The target was a DUF1120 domain-containing protein from Pseudomonas.

Target sequence: MKKLLLASCLAAASTPLIAQAASVDLNVTGRVIPTSCIPAFAGGSDVNLGRIFSSTLAPDRQNDLPQRDISLQITCSAPASVEIAVTDNRGASKVPGLAFNGRSGEELYYGLGSTQGVGIGGFGLLSGLPRADGVPQILLARTLANPSWSVPTNGLITNAPTTYSWGSSLANGPAPARLHTLPMKVAAAIRATSELPPTTDEFDLDGSVTFDVFYL

Starting minibinder sequence: MKEKPPEYEYYWKVLLEAEFTEGEYKSAAKVLQVLLKEMIKAIKDYPEFYEKFKEAYEEAKKIENLEELYELLKKLKEYSKELSEEKEKRKRR

Co-folded model of the target and the binder:
């Protein structure tokens, strides 16, 4: 005989259970996570210098291009103090003898690529006014070798091993915040064109830097 | 290195070019005070500028509005330009 006939009888017996169920679960859940900070550039991470007509470039001096605004924003899940380091991804292309913000020294600027094996120029990162949760701060700099904070002497965000933060004073050091903002200007320059291969052919500018963010 | 002017000139320009709301003048004035203290330490070899920046530091403590902040920043930009010119004169000696 079939064992399946019992299934039909069970359907009629199921109704009383709803009337007597008087329990409900309460689930209390959550997640404990570490503080995290995420950097981004307002308006994106690409700086387009546009088209530069070779006829506008001087053969005998550094050619400064129009500056471009960028803004580094670091958003933290809870108030945190941060430190940044900048690495040059085109350092081999860096042209010697350029000046930025009235300052000389190859450590102060970044590579801008090469054309036909010849470096094109460089660019500096000019610091604007940092903010921590909307409050103006001073820029602070240090190195691993000299870990005491100082106010940078040249207004430039330079390569590692120099690192940067911002705070209300040297004594207070880096300010904790949920939103950190570092506005900057990109100041690019092309070398004297007499030092380049013939400029009748087009070539690309190619600068690249990495901003690393560290918790303090 | 014994002196750091005119390295702080950049920050007067930054503060002048920054757009502040009326409520931000106190925080900006505190930033200015920090920069002035560091500049004053660096320019002891330039007595007339040392006194000018010390006076500016006392003015910065008394800022009551944005207009006073910007006027002081314009003055400091001019002082820093003059200091840079004096530094160039000494280099040629």
């Amino acid at each position: 005989m079939k064992k399946l006939l019992l299934a039909s009888c069970l359907a009629a017996a199921s109704t009383p259970l709803i009337a007597q169920a008087a329990s409900v679960d309460l689930n209390v859940t959550g997640r404990v996570i570490p503080t995290s900070c995420i950097p981004a550039f307002a308006g994106g991470s690409d700086v387009n210098l546009g088209r530069i007509f070779s006829s506008t470039l001087a053969p005998d001096r550094q050619n400064d291009l129009p500056q471009r605004d960028i803004s580094l924003q670091i958003t933290c899940s809870a108030p945190a103090s941060v430190e940044i380091a900048v690495t040059d991804n085109r350092g081999a292309s860096k042209v010697p003898g350029l000046a930025f913000n009235g300052r000389s020294g190859e450590e102060l600027y970044y590579g801008l690529g090469s054309t036909q094996g010849v470096g094109i120029g460089g660019f500096g990162l000019l610091s604007g006014l940092p903010r921590a949760d909307g409050v103006p701060q001073i820029l602070l700099a240090r190195t691993l070798a000299n870990p005491s904070w100082s106010v940078p002497t040249n207004g430039l965000i330079t390569n590692a091993p120099t690192t940067y933060s911002w705070g209300s004073s040297l004594a207070n050091g880096p300010a904790p915040a949920r939103l950190h903002t570092l506005p900057m200007k990109v100041a690019a320059a092309i070398r004297a064109t007499s030092e380049l291969p013939p400029t009748t052919d087009e070539f690309d500018l190619d600068g690249s830097v990495t901003f690393d963010v560290f918790y303090l | 290195m014994k002196e750091k002017p005119p390295e702080y000139e950049y920050y007067w320009k930054v503060l002048l070019e920054a757009e502040f709301t009326e409520g931000e003048y106190k925080s900006a004035a505190k930033v200015l005070q920090v920069l002035l203290k560091e500049m004053i330490k660096a320019i002891k070899d330039y007595p007339e500028f040392y006194e000018k920046f010390k006076e500016a530091y006392e003015e910065a403590k008394k800022i009551e509005n944005l207009e006073e902040l910007y006027e002081l920043l314009k003055k400091l930009k001019e002082y820093s330009k003059e200091l840079s010119e004096e530094k160039e004169k000494r280099k040629r000696r």

All structures and effects on binding described here were predicted computationally, and none was measured experimentally.

## Mutant 1: E38A

Glu38, in helix 2 of the binder, rested against target Leu170. Its replacement with alanine was predicted to be severely damaging. The mutant could not be placed reliably on the target, suggesting that a methyl group was too short to support this part of the interface. The starting design remained the current lead.

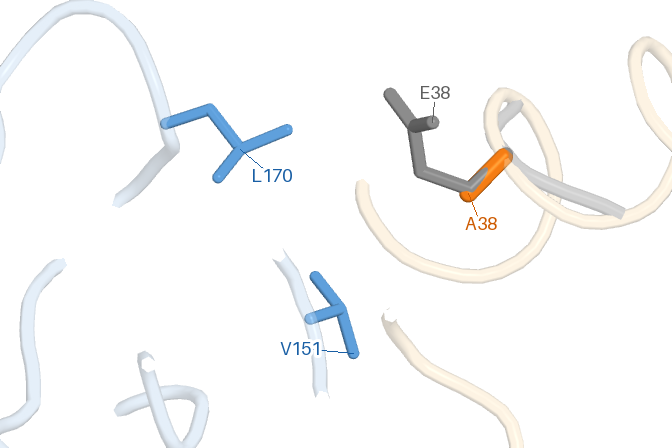
E38A overlaid on the starting pose, with the old side chain in gray, the new one in orange, and target Val151 and Leu170 in blue. The close-ups each come from a single predicted structure, whose polar contacts are dashed; the description keeps to bonds found in a majority of the models.

## Mutant 2: Y8F

Y8F removed the hydroxyl from Tyr8, which lay in the binder's N-terminal loop and contacted target Val151. The mutant scored above the starting design and became the current lead. Phe8 only grazed target Val151 and Thr153, so tighter packing was not an evident cause; a less polar ring may have been easier to accommodate beside the valine.

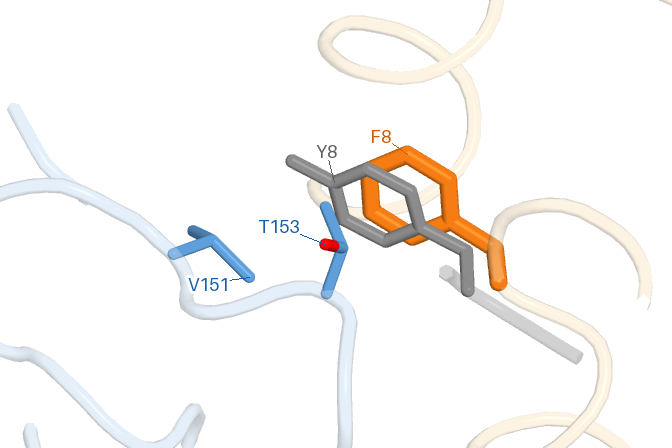
Y8F beside target Val151 and Thr153.

## Mutant 3: M1Q

The binder's first residue, Met1, had no persistent contact with the target and was changed to glutamine. This was predicted to be beneficial and was carried forward. Gln1 did not engage the target either, leaving the gain unexplained by contacts.

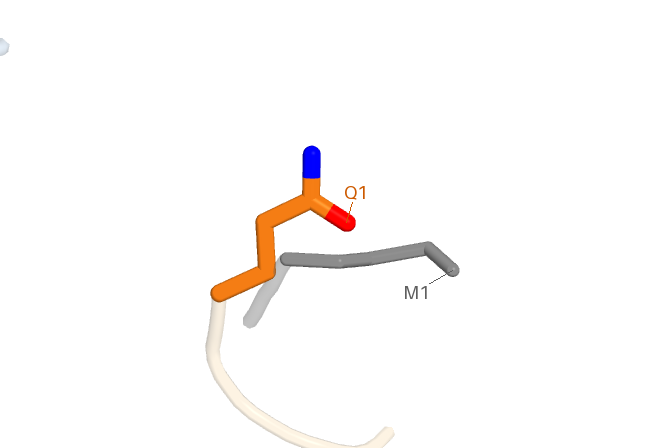
M1Q, with no target residue near enough to be shown.

## Mutant 4: F8H+Y10H

Histidine replaced both binder Phe8, which lay against target Val151 and Thr153, and Tyr10 in helix 1. The tyrosine had contacted target Asn101, Ser127, Asn154 and Gly155 and hydrogen-bonded to the Ser127 backbone. The pair was predicted to destabilize the complex greatly, and no dependable binding mode emerged. The smaller, more polar imidazoles probably could not reproduce the original packing, although neither substitution could be blamed individually.

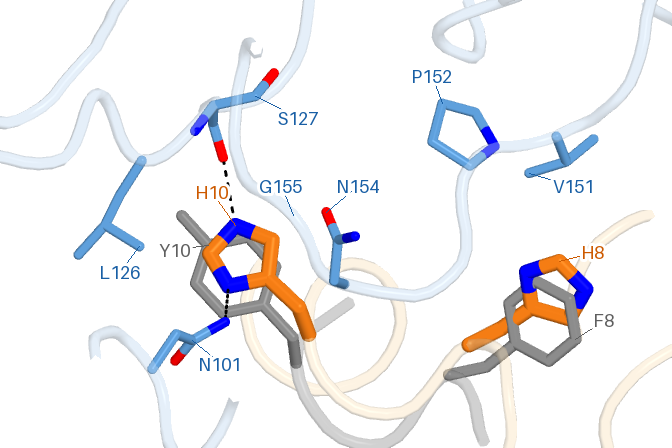
F8H+Y10H among target residues including Asn101, Ser127, Val151 and Gly155.

## Mutant 5: P5Q+E24K

This mutant altered binder Pro5, a loop residue touching target Gly102, and Glu24 in helix 2, which formed a salt bridge with target Arg131. It scored far below the current lead, and its position on the target was uncertain. Lysine would be expected to repel the arginine, but the simultaneous loop substitution may also have contributed.

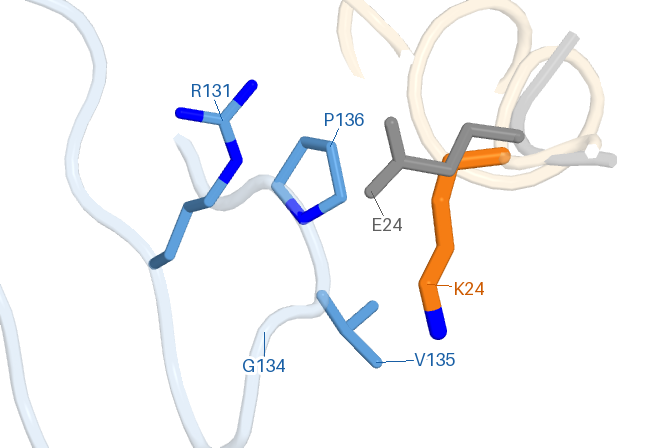
E24K near target Arg131, Gly134, Val135 and Pro136.

## Mutant 6: K37E

K37E reversed the charge of a helix 2 residue that made no lasting contact with the target. The substitution was predicted to be advantageous and joined Y8F and M1Q in the current lead. Glu37 likewise had no stable partner on the target, so any explanation, such as altered long-range electrostatics, remained speculative.

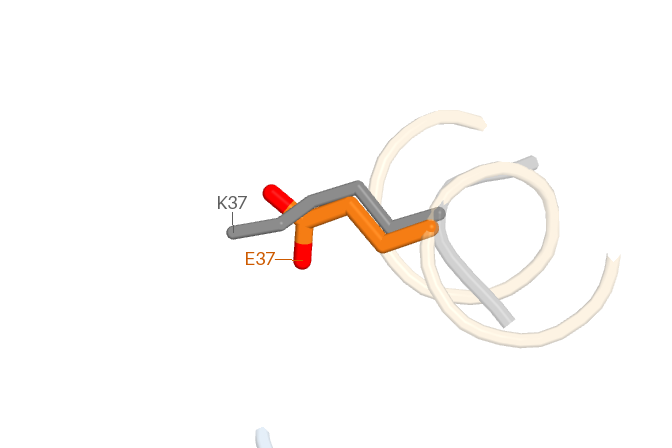
K37E, with no target residue within drawing distance.

## Mutant 7: E38A

Binder Glu38 was again shortened to alanine, now in a background where it contacted target Val151. The change was predicted to be deleterious and was discarded. Ala38 no longer held contact with the target, and the binder's loop lost packing at Pro5 (with target Arg103), Glu7 (with Thr153) and Phe8 (with Val151). The longer side chain may therefore have helped to seat that loop.

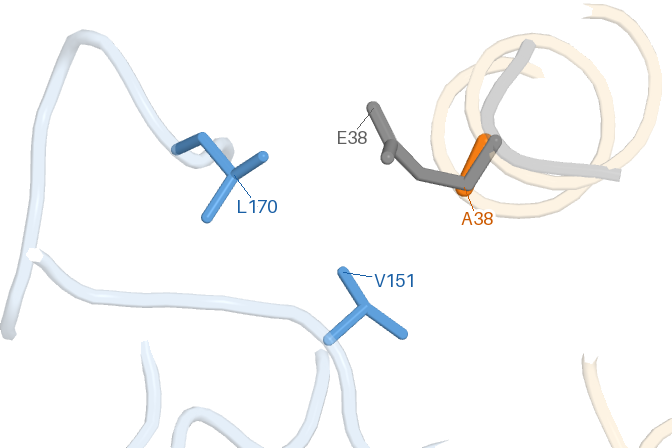
E38A beside target Val151 and Leu170.

## Mutant 8: P5Q

P5Q was next made alone, at a point when binder Pro5 lay against target Gly102 and Arg103. The mutant scored far below the current lead. Gln5 merely brushed Arg103, while binder Phe8 lost its packing with target Val151 and its backbone hydrogen bond to Thr153. The long polar side chain apparently disturbed the neighboring stretch of loop.

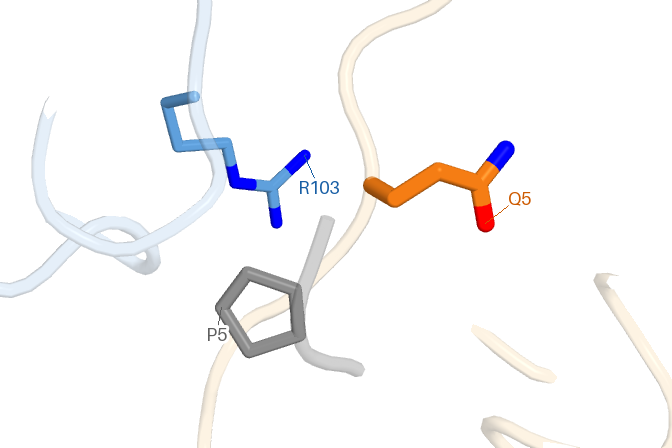
P5Q near target Arg103, with the earlier binder overlaid on the new pose.

## Mutant 9: Y10K+V14W

Two helix 1 residues were exchanged together. Tyr10 had contacted target Asn101, Ser127 and Gly155, with a hydrogen bond to the Ser127 backbone, and Val14 had sat against target Gly128 and Leu129. The combination was predicted to be highly deleterious and yielded no credible bound arrangement. Lysine may have put a charge where a ring was needed, and tryptophan may have crowded the target strand, but these effects were not separated.

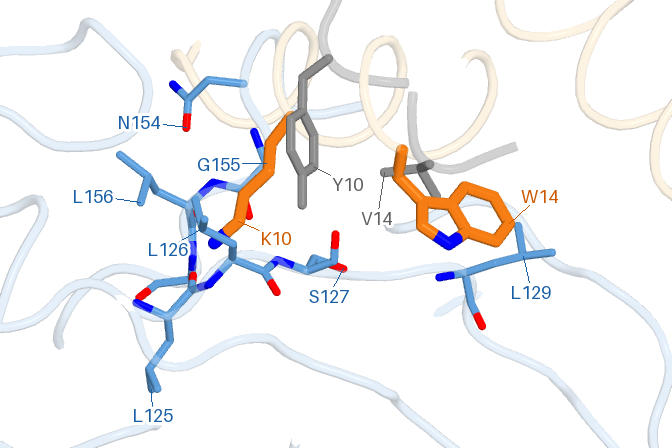
Y10K+V14W overlaid on the earlier pose, near target residues including Leu126, Ser127, Leu129 and Gly155.

## Mutant 10: E7D

E7D shortened an acidic binder loop residue that leaned on target Thr153. It was predicted to destabilize the complex. Asp7 contacted target Asn154 instead, binder Pro5 parted from target Gly102 and Arg103, and binder Phe8 from target Val151. Because the charge was conserved, side-chain reach was the likelier cause.

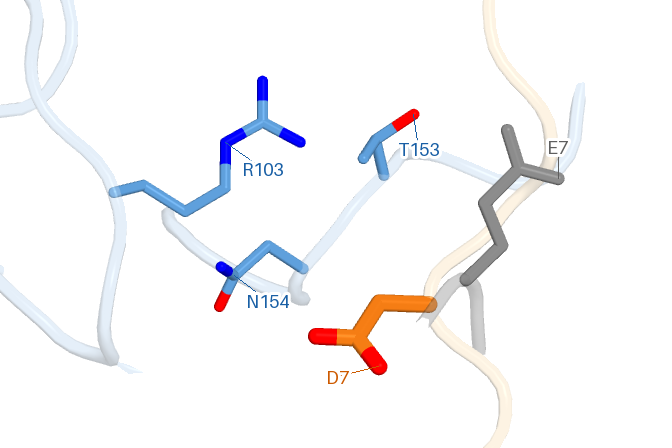
E7D with target Arg103, Thr153 and Asn154.

## Mutant 11: K4N+F20L

These substitutions fell in separate binder loops, where Lys4 had lightly touched target Arg103 and Phe20 had packed against target Leu129 and Pro136. Together they were predicted to stabilize the complex, and both entered the current lead.

Asn4 made only glancing contact with target Gly102 and Arg103, as did Leu20 with Leu129, Arg131 and Pro136. Elsewhere, binder Tyr11 gained packing with target Gly155, binder Glu24 with target Pro136, and binder Ala18 formed a backbone hydrogen bond to target Arg131. The smaller leucine may have let the flanking helices settle closer, though the benefit could not be assigned to either substitution.

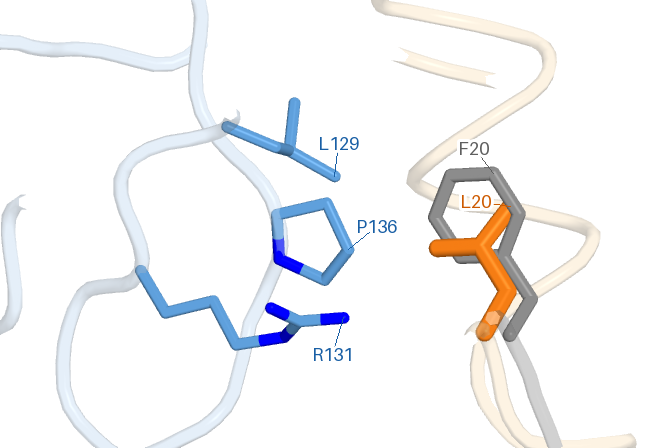
F20L beside target Leu129, Arg131 and Pro136.

## Mutant 12: L35I

Leu35 in helix 2, which contacted target Ile138, was replaced by its isomer isoleucine. The substitution was predicted to be neutral and was not retained. Ile35 had no consistent target contact, implying that packing from this position contributed little.

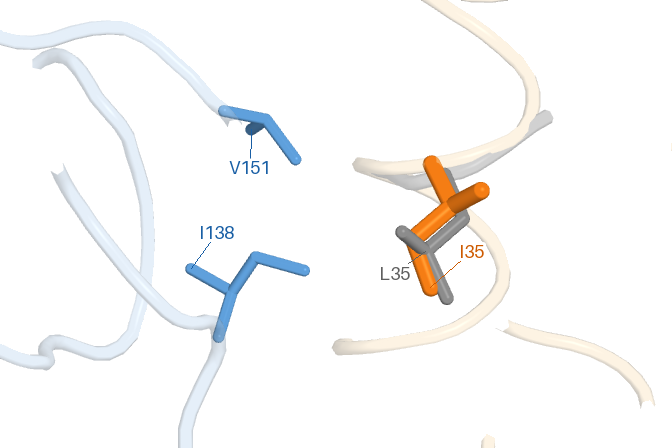
L35I near target Ile138 and Val151.

## Mutant 13: Y11L

Leucine was substituted for Tyr11 in helix 1, which lay against target Val151, Pro152 and Gly155 and hydrogen-bonded to the Pro152 backbone. The effect was predicted to be strongly damaging. Leu11 failed to maintain contact with the target. Although binder Pro5 gained contact with target Asn101, binder Glu7 and Phe8 lost their interactions with target Thr153 (packing and a backbone hydrogen bond, respectively), and Phe8 also left Val151. The tyrosine's ring and hydroxyl probably anchored this whole region.

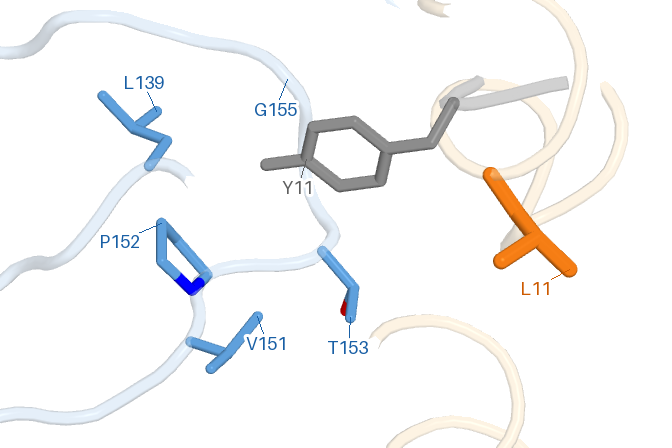
Y11L facing target Leu139, Val151, Pro152, Thr153 and Gly155.

## Mutant 14: V14I

V14I added one carbon to the helix 1 side chain resting on target Gly128 and Leu129. This mutant scored below the current lead. Ile14 kept the same partners, but binder Tyr11 lost contact with target Gly155, as though the extra bulk had nudged the helix outward.

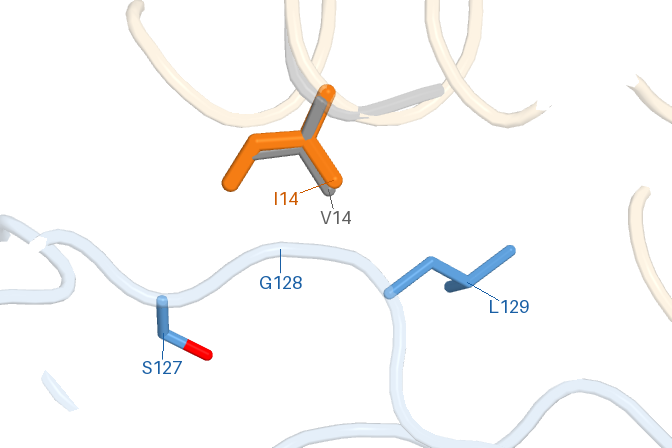
V14I against target Ser127, Gly128 and Leu129.

## Mutant 15: E7N

Binder Glu7, still in contact with target Thr153, was changed to asparagine. The substitution was predicted to be deleterious. Asn7 only skimmed target Asn101, Arg103 and Thr153. Like aspartate, it was shorter than glutamate, which supported the inference that length mattered here.

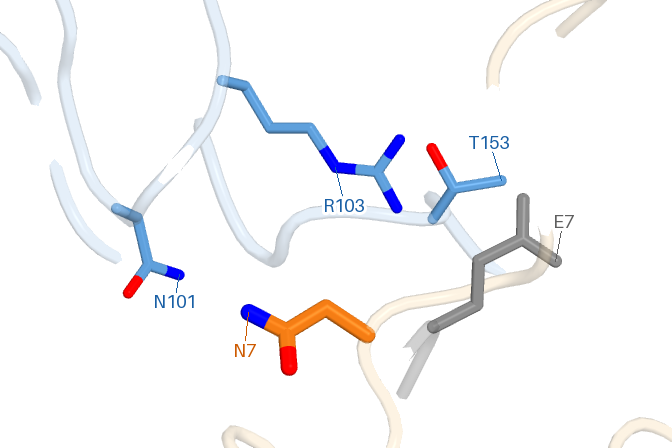
E7N with target Asn101, Arg103 and Thr153.

## Mutant 16: S27L

Ser27 in helix 2 sat against target Pro136 and was enlarged to leucine. The mutant scored far below the current lead. Leu27 reached target Val135 as well as Pro136, but binder Pro5 and Glu7 lost their packing, and Phe8 its backbone hydrogen bond to target Thr153. The larger residue may have acted as a wedge, gaining local contact at the expense of the distant loop.

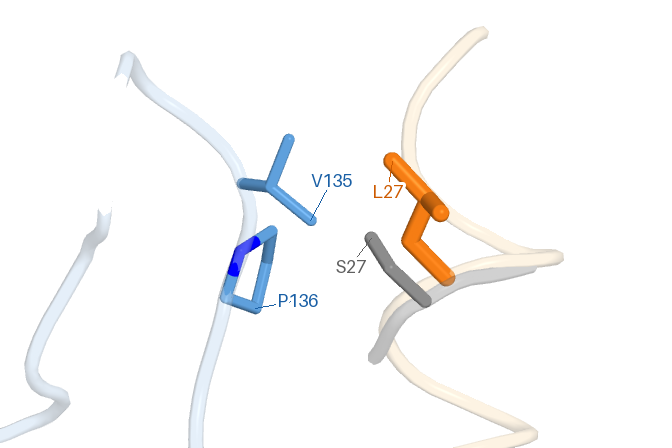
S27L beside target Val135 and Pro136.

## Mutant 17: P5S

Serine replaced binder Pro5, which contacted target Gly102. The change was predicted to be tolerated, with no clear gain, and the current lead was kept. Ser5 made no sustained contact with the target. Neither the proline ring nor its packing therefore seemed essential, and the earlier penalty for glutamine may have reflected its size or the different background.

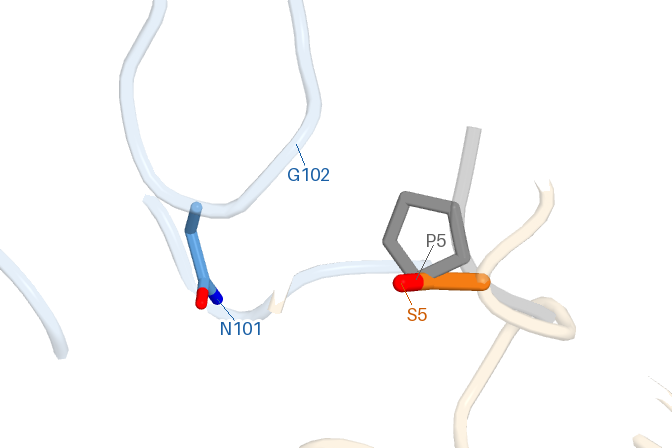
P5S near target Asn101 and Gly102.

## The resulting design and its interface

The best design was mutant 11, which carried M1Q+K4N+Y8F+F20L+K37E. It scored far above the starting design, and its interface was predicted with confidence.

Final sequence: QKENPPEFEYYWKVLLEAELTEGEYKSAAKVLQVLLEEMIKAIKDYPEFYEKFKEAYEEAKKIENLEELYELLKKLKEYSKELSEEKEKRKRR

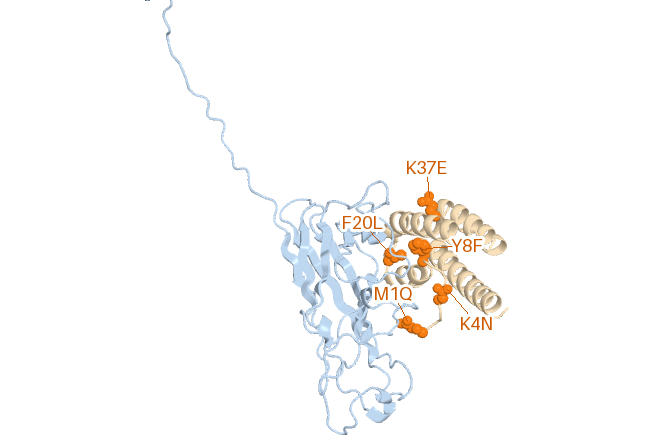
The final complex, with the target in pale blue, the binder in pale orange and side chains differing from the start as orange spheres.

Against this target, the predictions favored aromatic binder residues along the target loop from Val151 to Gly155. These were phenylalanine at position 8, with its backbone bonded to target Thr153, and tyrosines at 10 and 11, bonded to the backbones of target Ser127 and Pro152. Compact side chains were preferred where the helices met the target, with valine at 14 over Gly128 and Leu129 and serine at 27 against Pro136. Glutamate was favored over shorter residues at 7 and 38, and at 24 it paired with target Arg131. Binder Leu15, Ala18 and Val31 supplied further nonpolar packing but were never varied.

The predictions disfavored added bulk at 14 or 27, leucine at 11 and glutamine at 5. Replacing Tyr10 or reversing the charge at 24 also appeared unfavorable, though only double mutants tested these changes. Overall, the models favored preserving the close-fitting anchors while varying peripheral positions or making conservative changes beside them.